# Side-chain edits in a minibinder against mitomycin resistance protein

The target, mitomycin resistance protein, has the sequence: MHPAKVRRDHLHQLTDLPNIGPASAADLRRLGIHHPKDLIGKNADTLYHTLCALDGIRHDPCVHDILQSVVDYMHGGEALSWWTYSAKRKQKEPGNTS

The starting design, an 85-residue minibinder, has the sequence: SKEEEAMLAEYSNILKQITKNNTKRFKKLHPKASKKRIRRFRRKLERFAKKAMKILKKEAKKSPKRAEIAFTILLIIAIAIAKNA

Co-folded model of the target and the binder:
């Protein structure tokens, strides 16, 4: 769902979460996340690497950013677009040119 | 504790699913691979999972946070093993 449309009093299914469409919801279900409340206590880094190991590939970093956005949201954070998290990640990465 | 046991059971189930999924993927990528080669690949991941669970049990006794950090590192290693088969 577009982050601007997300409502805390209407979290009944995975697609009610910010940045989560059908494909991302399927990824969450493969991670054992079936309801937004299942994200409480979860860590985005662990979820990302679990998904990569399940699929035998390194997923695009935007997948991590989406996962971080929903974990933060379920822990009280704002509903933010995933590219906000991409910008934060790039600022923190060691070895960025300049 | 019951929380520690539940966490370790979850890690064990995830590692089993990783082995299953990557063995299926290996078969698909290597359609001419012998049954022996497929079994060797699966056993490599199973041996890794056994070693990983020993580490995770040790770290879980120290704290849930340490176990989670260790699991993330072990997942990265699992990807490397699956790719180098």
């Amino acid at each position: 769902m577009h982050p601007a449309k997300v409502r805390r009093d209407h979290l009944h299914q995975l697609t009610d979460l910010p940045n989560i469409g059908p494909a991302s919801a399927a990824d969450l279900r493969r991670l054992g996340i079936h309801h937004p409340k299942d994200l409480i206590g979860k860590n985005a880094d662990t979820l990302y690497h679990t998904l990569c190991a399940l699929d035998g590939i390194r997923h695009d970093p935007c997948v991590h950013d989406i996962l971080q956005s929903v974990v933060d949201y379920m822990h009280g954070g704002e509903a933010l677009s995933w590219w906000t998290y991409s910008a934060k990640r790039k600022q923190k990465e060691p070895g960025n040119t300049s | 504790s019951k929380e520690e046991e539940a966490m370790l059971a979850e890690y064990s189930n995830i590692l089993k699913q990783i082995t299953k999924n990557n063995t299926k993927r290996f078969k698909k990528l290597h359609p001419k691979a012998s049954k022996k080669r497929i079994r060797r690949f699966r056993r490599k991941l199973e041996r890794f999972a056994k070693k990983a669970m020993k580490i995770l049990k040790k770290e879980a006794k120290k704290s849930p946070k340490r176990a989670e950090i260790a699991f993330t590192i072990l997942l990265i290693i699992a990807i490397a093993i699956a790719k180098n088969a």

The site comprises a target helix, from Asp45 to Asp55, and the loop residues on either side, including Asn43, Gly56, Ile57 and Arg58. The binder's third helix lies along this stretch, while its first helix meets the end formed by target Ala53, Leu54 and Asp55. All structures and effects on binding described here are computed estimates, and none has been measured. Each variant is made from, and compared with, the best design so far, called the reference.

## Ile18 to Thr

Ile18, in the binder's first helix, rests against target Ala53 and Leu54. Changing it to Thr is expected to weaken binding greatly. The variant cannot be placed reliably on the target, perhaps because a smaller, more polar side chain covers this hydrophobic patch poorly.

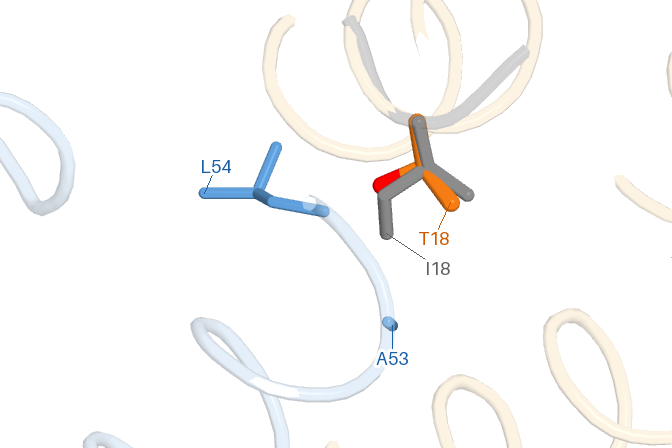
Ile18 to Thr, overlaid on the reference pose, with the old side chain in gray, the new one in orange, and target Ala53 and Leu54 in blue. Only one of the repeated predictions is pictured each time, with dashes for its possible hydrogen bonds; a bond that most other predictions lack is treated as absent in the text.

## Glu68 to His

Glu68, in the binder's third helix, lies against target Asn43. With His here, the predicted change in binding is a decrease. His68 makes no consistent contact, which suggests that the ring cannot follow the flexible glutamate to this edge of the site.

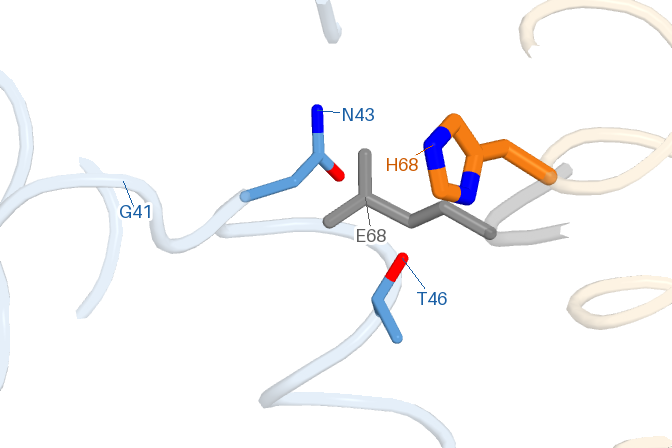
Glu68 to His, with target Gly41, Asn43 and Thr46.

## Lys83 to Gln

Lys83, near the end of the binder's third helix, grazes target Gly56. The Gln variant is predicted to be a stronger binder and becomes the reference. Gln83 lightly brushes target Gly56, Ile57 and Arg58, while binder Arg25 loses its hydrogen bond to the backbone of target Asp55. Removing a positive charge near the target's Arg58 may account for the gain.

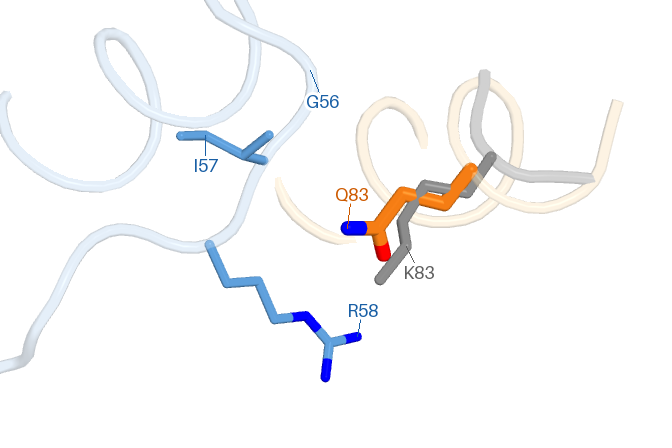
Lys83 to Gln, with target Gly56, Ile57 and Arg58.

## Leu75 to Val

Leu75, in the binder's third helix, sits against target His49 and Thr50 at the centre of the site. The binder bearing Val falls far below the reference in predicted binding. No dependable bound arrangement emerges. Valine is probably too short to reach the target helix, and it also favors helical structure less than leucine does.

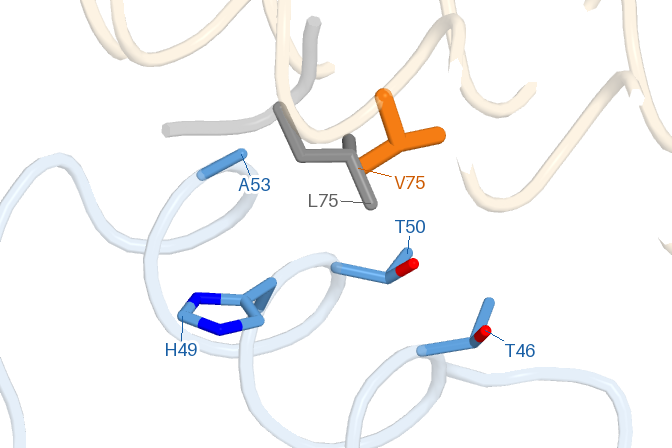
Leu75 to Val, with target Thr46, His49, Thr50 and Ala53.

## Ala82 to Ile

Ala82, in the binder's third helix, has no lasting contact with the target. According to the model, Ile here likely enhances binding, and the edit is carried forward. Ile82 reaches target Gly56, where the absence of a side chain presumably leaves backbone for a larger hydrophobic group to cover.

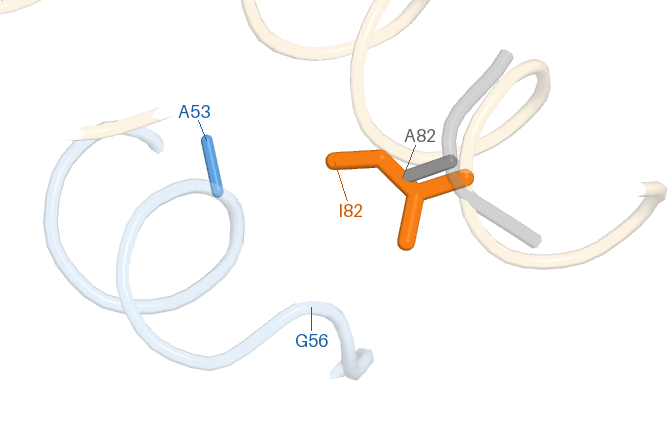
Ala82 to Ile, with target Ala53 and Gly56.

## Asn21 to Asp

Asn21, in the binder's first helix, hydrogen-bonds to the backbone of target Leu54. Asp is expected to leave binding about the same, and the edit is not kept. Asp21, lacking the amide donor, only skims that leucine, but binder Arg25 gains a hydrogen bond to its backbone and may compensate.

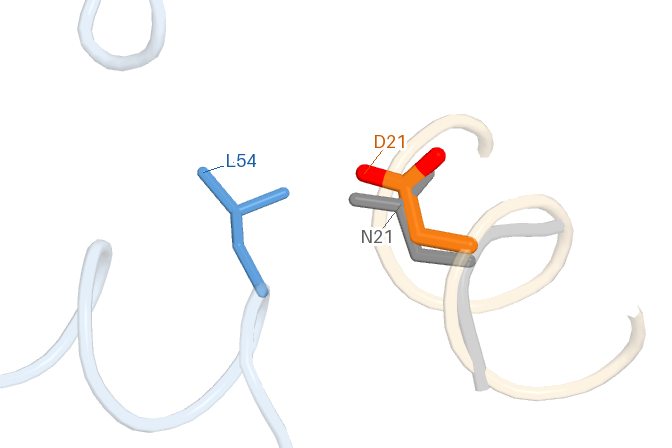
Asn21 to Asp, with target Leu54.

## Ile18 to Leu

Binder Ile18, which covers target Ala53 and Leu54, is exchanged for its isomer Leu. The computed effect is a decrease in binding. Leu18 touches the same residues, so the contacts alone do not explain the loss. Isoleucine's branching may simply fit better.

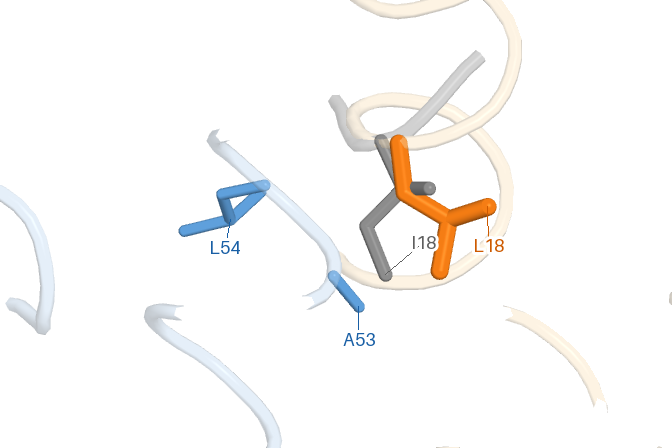
Ile18 to Leu, with target Ala53 and Leu54.

## Ile82 to Gln

Binder Ile82 lies over target Gly56. Set against the reference, the Gln variant is modelled as a weaker binder. Gln82 makes only glancing contact with target Ala53 and Gly56, although binder Arg25 now leans on that glycine. A polar amide seems a poorer cover for this surface than a hydrocarbon.

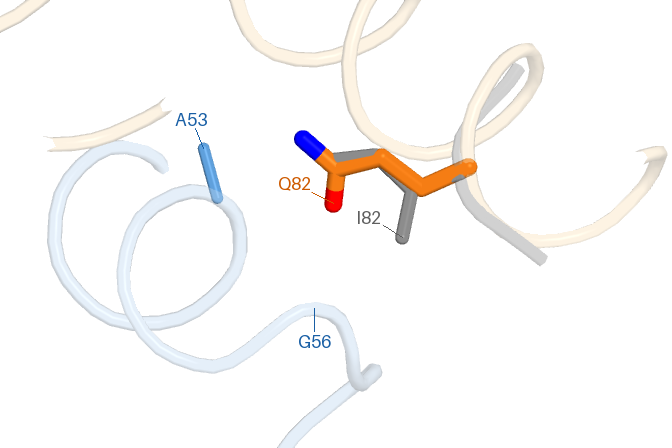
Ile82 to Gln, with target Ala53 and Gly56.

## Ile79 to Arg

Ile79, in the binder's third helix, contacts target Cys52 and Ala53. The binder bearing Arg is predicted to underperform the reference. Arg79 keeps target Cys52 and trades Ala53 for Ile57 and Arg58, while binder Asn22 gains a hydrogen bond to the backbone of target Gly56. Placing a positive charge beside the target's Arg58 may outweigh these additions.

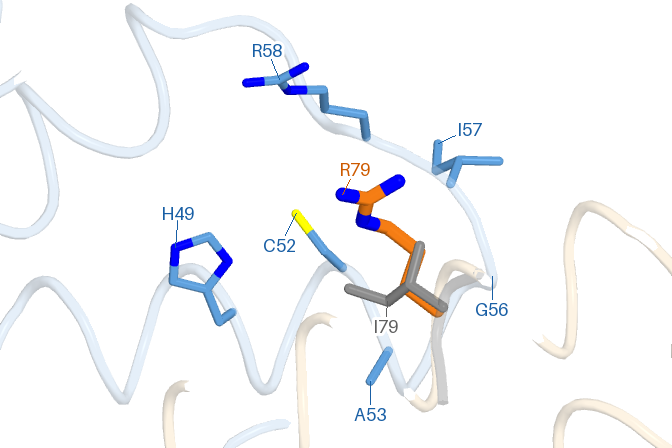
Ile79 to Arg, with target His49, Cys52, Ala53 and Gly56 to Arg58.

## Ile79 to Leu

The same binder isoleucine, against target Cys52 and Ala53, now becomes Leu. The model indicates that this likely enhances binding, and the variant becomes the reference. Leu79 fits against target Cys52, Gly56, Ile57 and Arg58, while binder Ile82 gives up its contact with the glycine. Branching farther from the backbone, leucine appears to reach the target loop without bringing a charge to it.

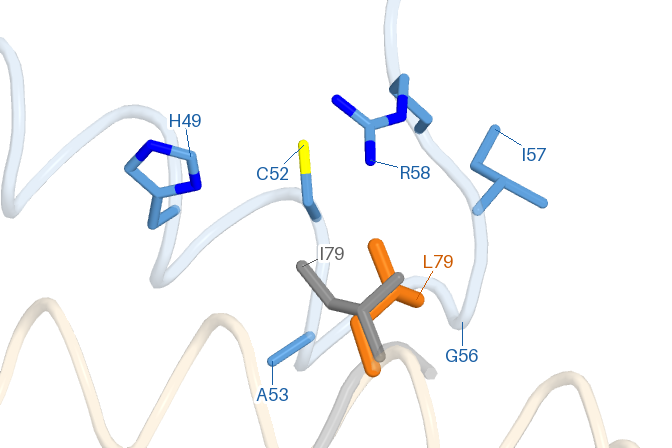
Ile79 to Leu, with target His49, Cys52, Ala53 and Gly56 to Arg58.

## Asn22 to Ser

Asn22, in the binder's first helix, hydrogen-bonds to the backbone of target Ala53. Ser is expected to leave binding essentially unchanged, so Asn stays. The shorter Ser22 loses the bond and scarcely reaches the alanine, implying that this bond contributes little.

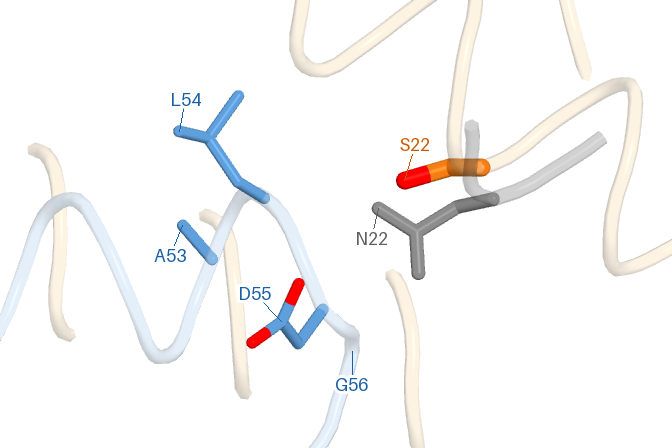
Asn22 to Ser, with target Ala53 to Gly56.

## Arg39 to Lys

Arg39, in the binder's second helix, makes no persistent contact with the target. For Lys, the predicted change in binding is negligible, and the reference stands. Lys39 also stays clear of the target and preserves the charge, which probably explains the indifference.

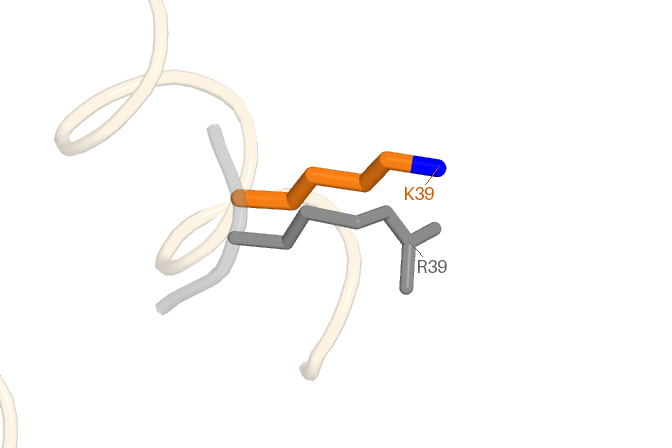
Arg39 to Lys, with no target residue near enough to draw.

## Ile18 to Glu

Binder Ile18, on target Ala53 and Leu54, is replaced by Glu. This variant is predicted to be a far weaker binder than the reference. Its position on the target is uncertain, plausibly because burying a carboxylate against nonpolar side chains strips away its water and offers nothing in return.

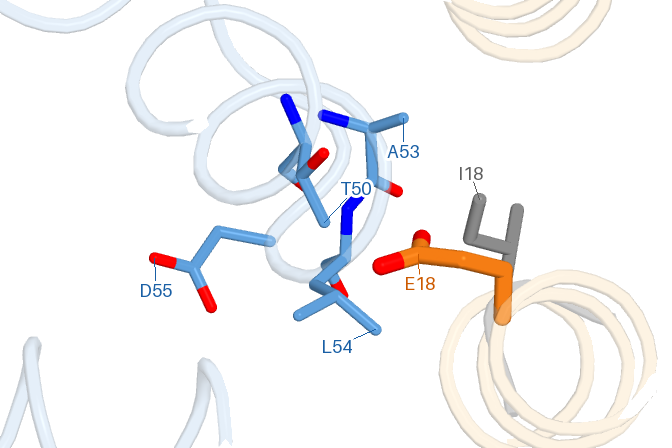
Ile18 to Glu, overlaid on the reference pose, with target Thr50, Ala53, Leu54 and Asp55.

## Leu79 to Pro

Binder Leu79 spans target Cys52 and the loop from Gly56 to Arg58. In the prediction, the binder bearing Pro performs far worse than the reference. Pro79 maintains none of these contacts and, having no backbone amide hydrogen, probably also distorts the third helix.

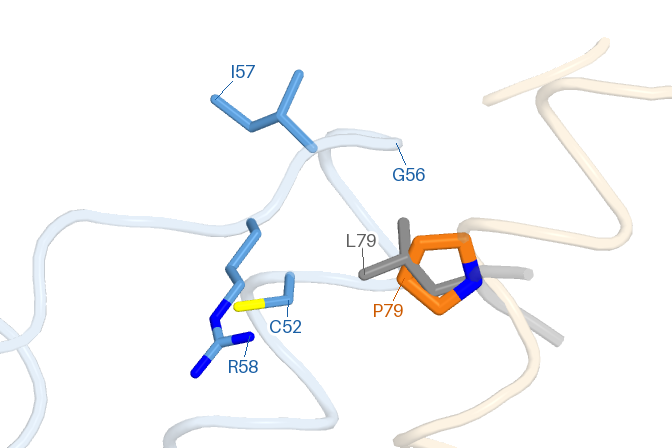
Leu79 to Pro, with target Cys52, Gly56, Ile57 and Arg58.

## Asn22 to Phe

Binder Asn22, hydrogen-bonded to the backbone of target Ala53, becomes Phe. By the model's account, this likely diminishes binding severely. Phe22 presses on target Ala53 and Gly56, and binder Arg25 loses the packing and backbone hydrogen bond that it makes with target Asp55 in the current reference. Since Ser is tolerated here, crowding by the ring is a likelier cause than loss of the asparagine's bond.

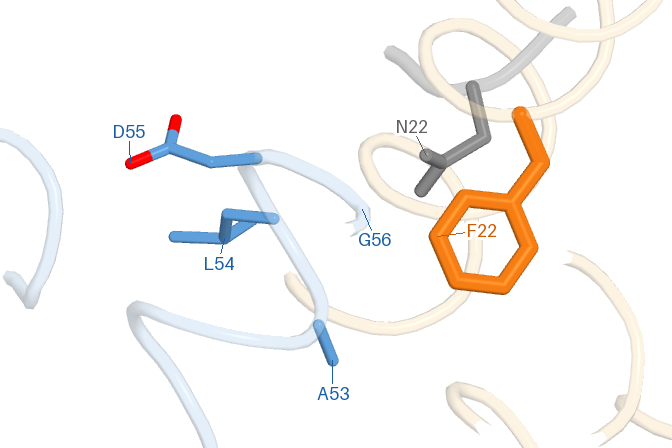
Asn22 to Phe, with target Ala53 to Gly56.

## Leu79 to Asp

Binder Leu79, seated against target Cys52 and the adjoining loop, becomes Asp. The edit is expected to weaken binding sharply. Asp79 only grazes target Cys52, Gly56 and Ile57, although binder Gln83 gains a hydrogen bond to the glycine's backbone. Even near target Arg58, a short acidic side chain apparently cannot replace hydrophobic packing.

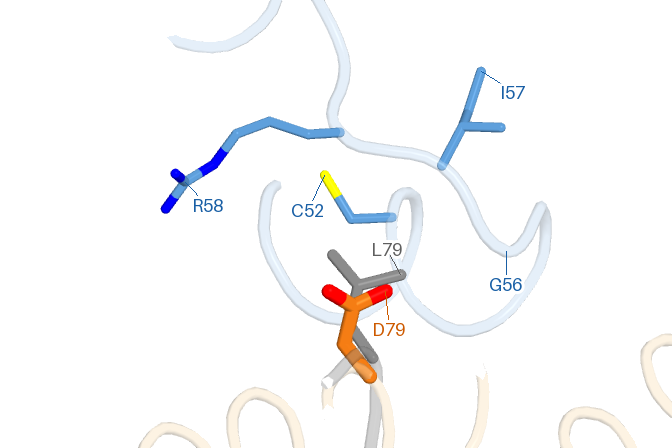
Leu79 to Asp, with target Cys52, Gly56, Ile57 and Arg58.

## Leu75 to Phe

Binder Leu75, against target His49 and Thr50, is enlarged to Phe. The computed change in binding is a large decrease. Phe75 retains these partners and adds target Ala53, but binder Phe71 loses contact with target Thr46. The ring may wedge the helices apart, which, taken with the Val variant, suggests a narrow size requirement.

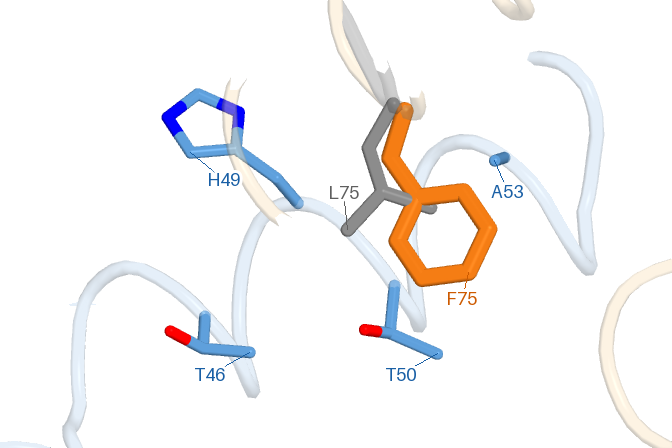
Leu75 to Phe, with target Thr46, His49, Thr50 and Ala53.

## Thr19 to Ile

Thr19, in the binder's first helix, has no stable contact with the target. The Ile variant is modelled as roughly equivalent to the reference and is not adopted. Ile19 finds no target partner either, so its extra hydrophobic surface presumably goes unused.

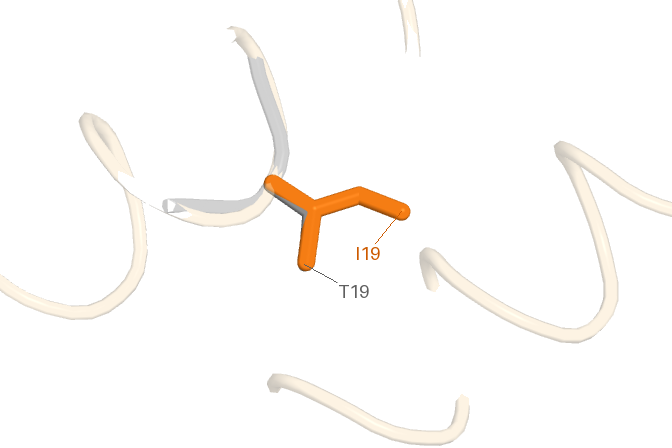
Thr19 to Ile, with no target residue near enough to draw.

## Arg25 to Ala

Arg25, in the binder's first helix, lies against target Asp55 and hydrogen-bonds to its backbone. The binder bearing Ala is predicted to perform much like the reference, which is retained. Ala25 has no regular contact with the target, suggesting that the arginine's interactions are dispensable, as those of flexible side chains at an interface rim often are.

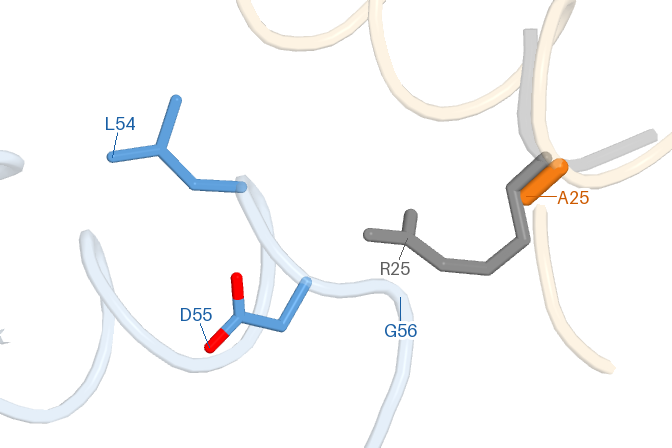
Arg25 to Ala, with target Leu54, Asp55 and Gly56.

## The resulting design and the target's preferences

The best design overall combines Lys83 to Gln, Ala82 to Ile and Ile79 to Leu. It is predicted to bind far better than the starting design, and its interface is modelled with confidence.

Its sequence is: SKEEEAMLAEYSNILKQITKNNTKRFKKLHPKASKKRIRRFRRKLERFAKKAMKILKKEAKKSPKRAEIAFTILLIIALAIIQNA

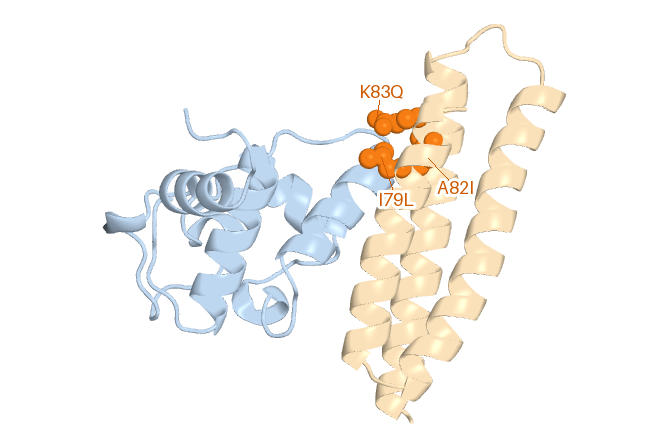
The final complex, with the target in pale blue, the binder in pale orange and the side chains that differ from the start as orange spheres.

The predictions favor a closely fitted aliphatic core at binder positions 18, 75 and 79. Position 18 prefers Ile over target Ala53 and Leu54, with even Leu falling short. Position 75 prefers Leu against target His49 and Thr50 to either the smaller Val or the larger Phe. Position 79 does best with Leu, reaching from target Cys52 into the following loop.

Nearby, the predictions favor neutral Gln over Lys at binder position 83 and Ile at 82, although the latter was compared only before Leu79 took over its contact. At the other end of the site, binder Glu68 is preferred to His beside target Asn43. Binder Ile14, Gln17, Phe71, Thr72 and Ile76 also line the final interface, but their preferences are untested.

The hydrogen bonds from binder positions 21, 22 and 25 appear individually expendable, and the edits at 19 and 39, outside the interface, make little predicted difference. The features to avoid are polar or charged side chains in the core, proline within the third helix, positive charge near target Arg58, and aromatic bulk at binder positions 22 and 75.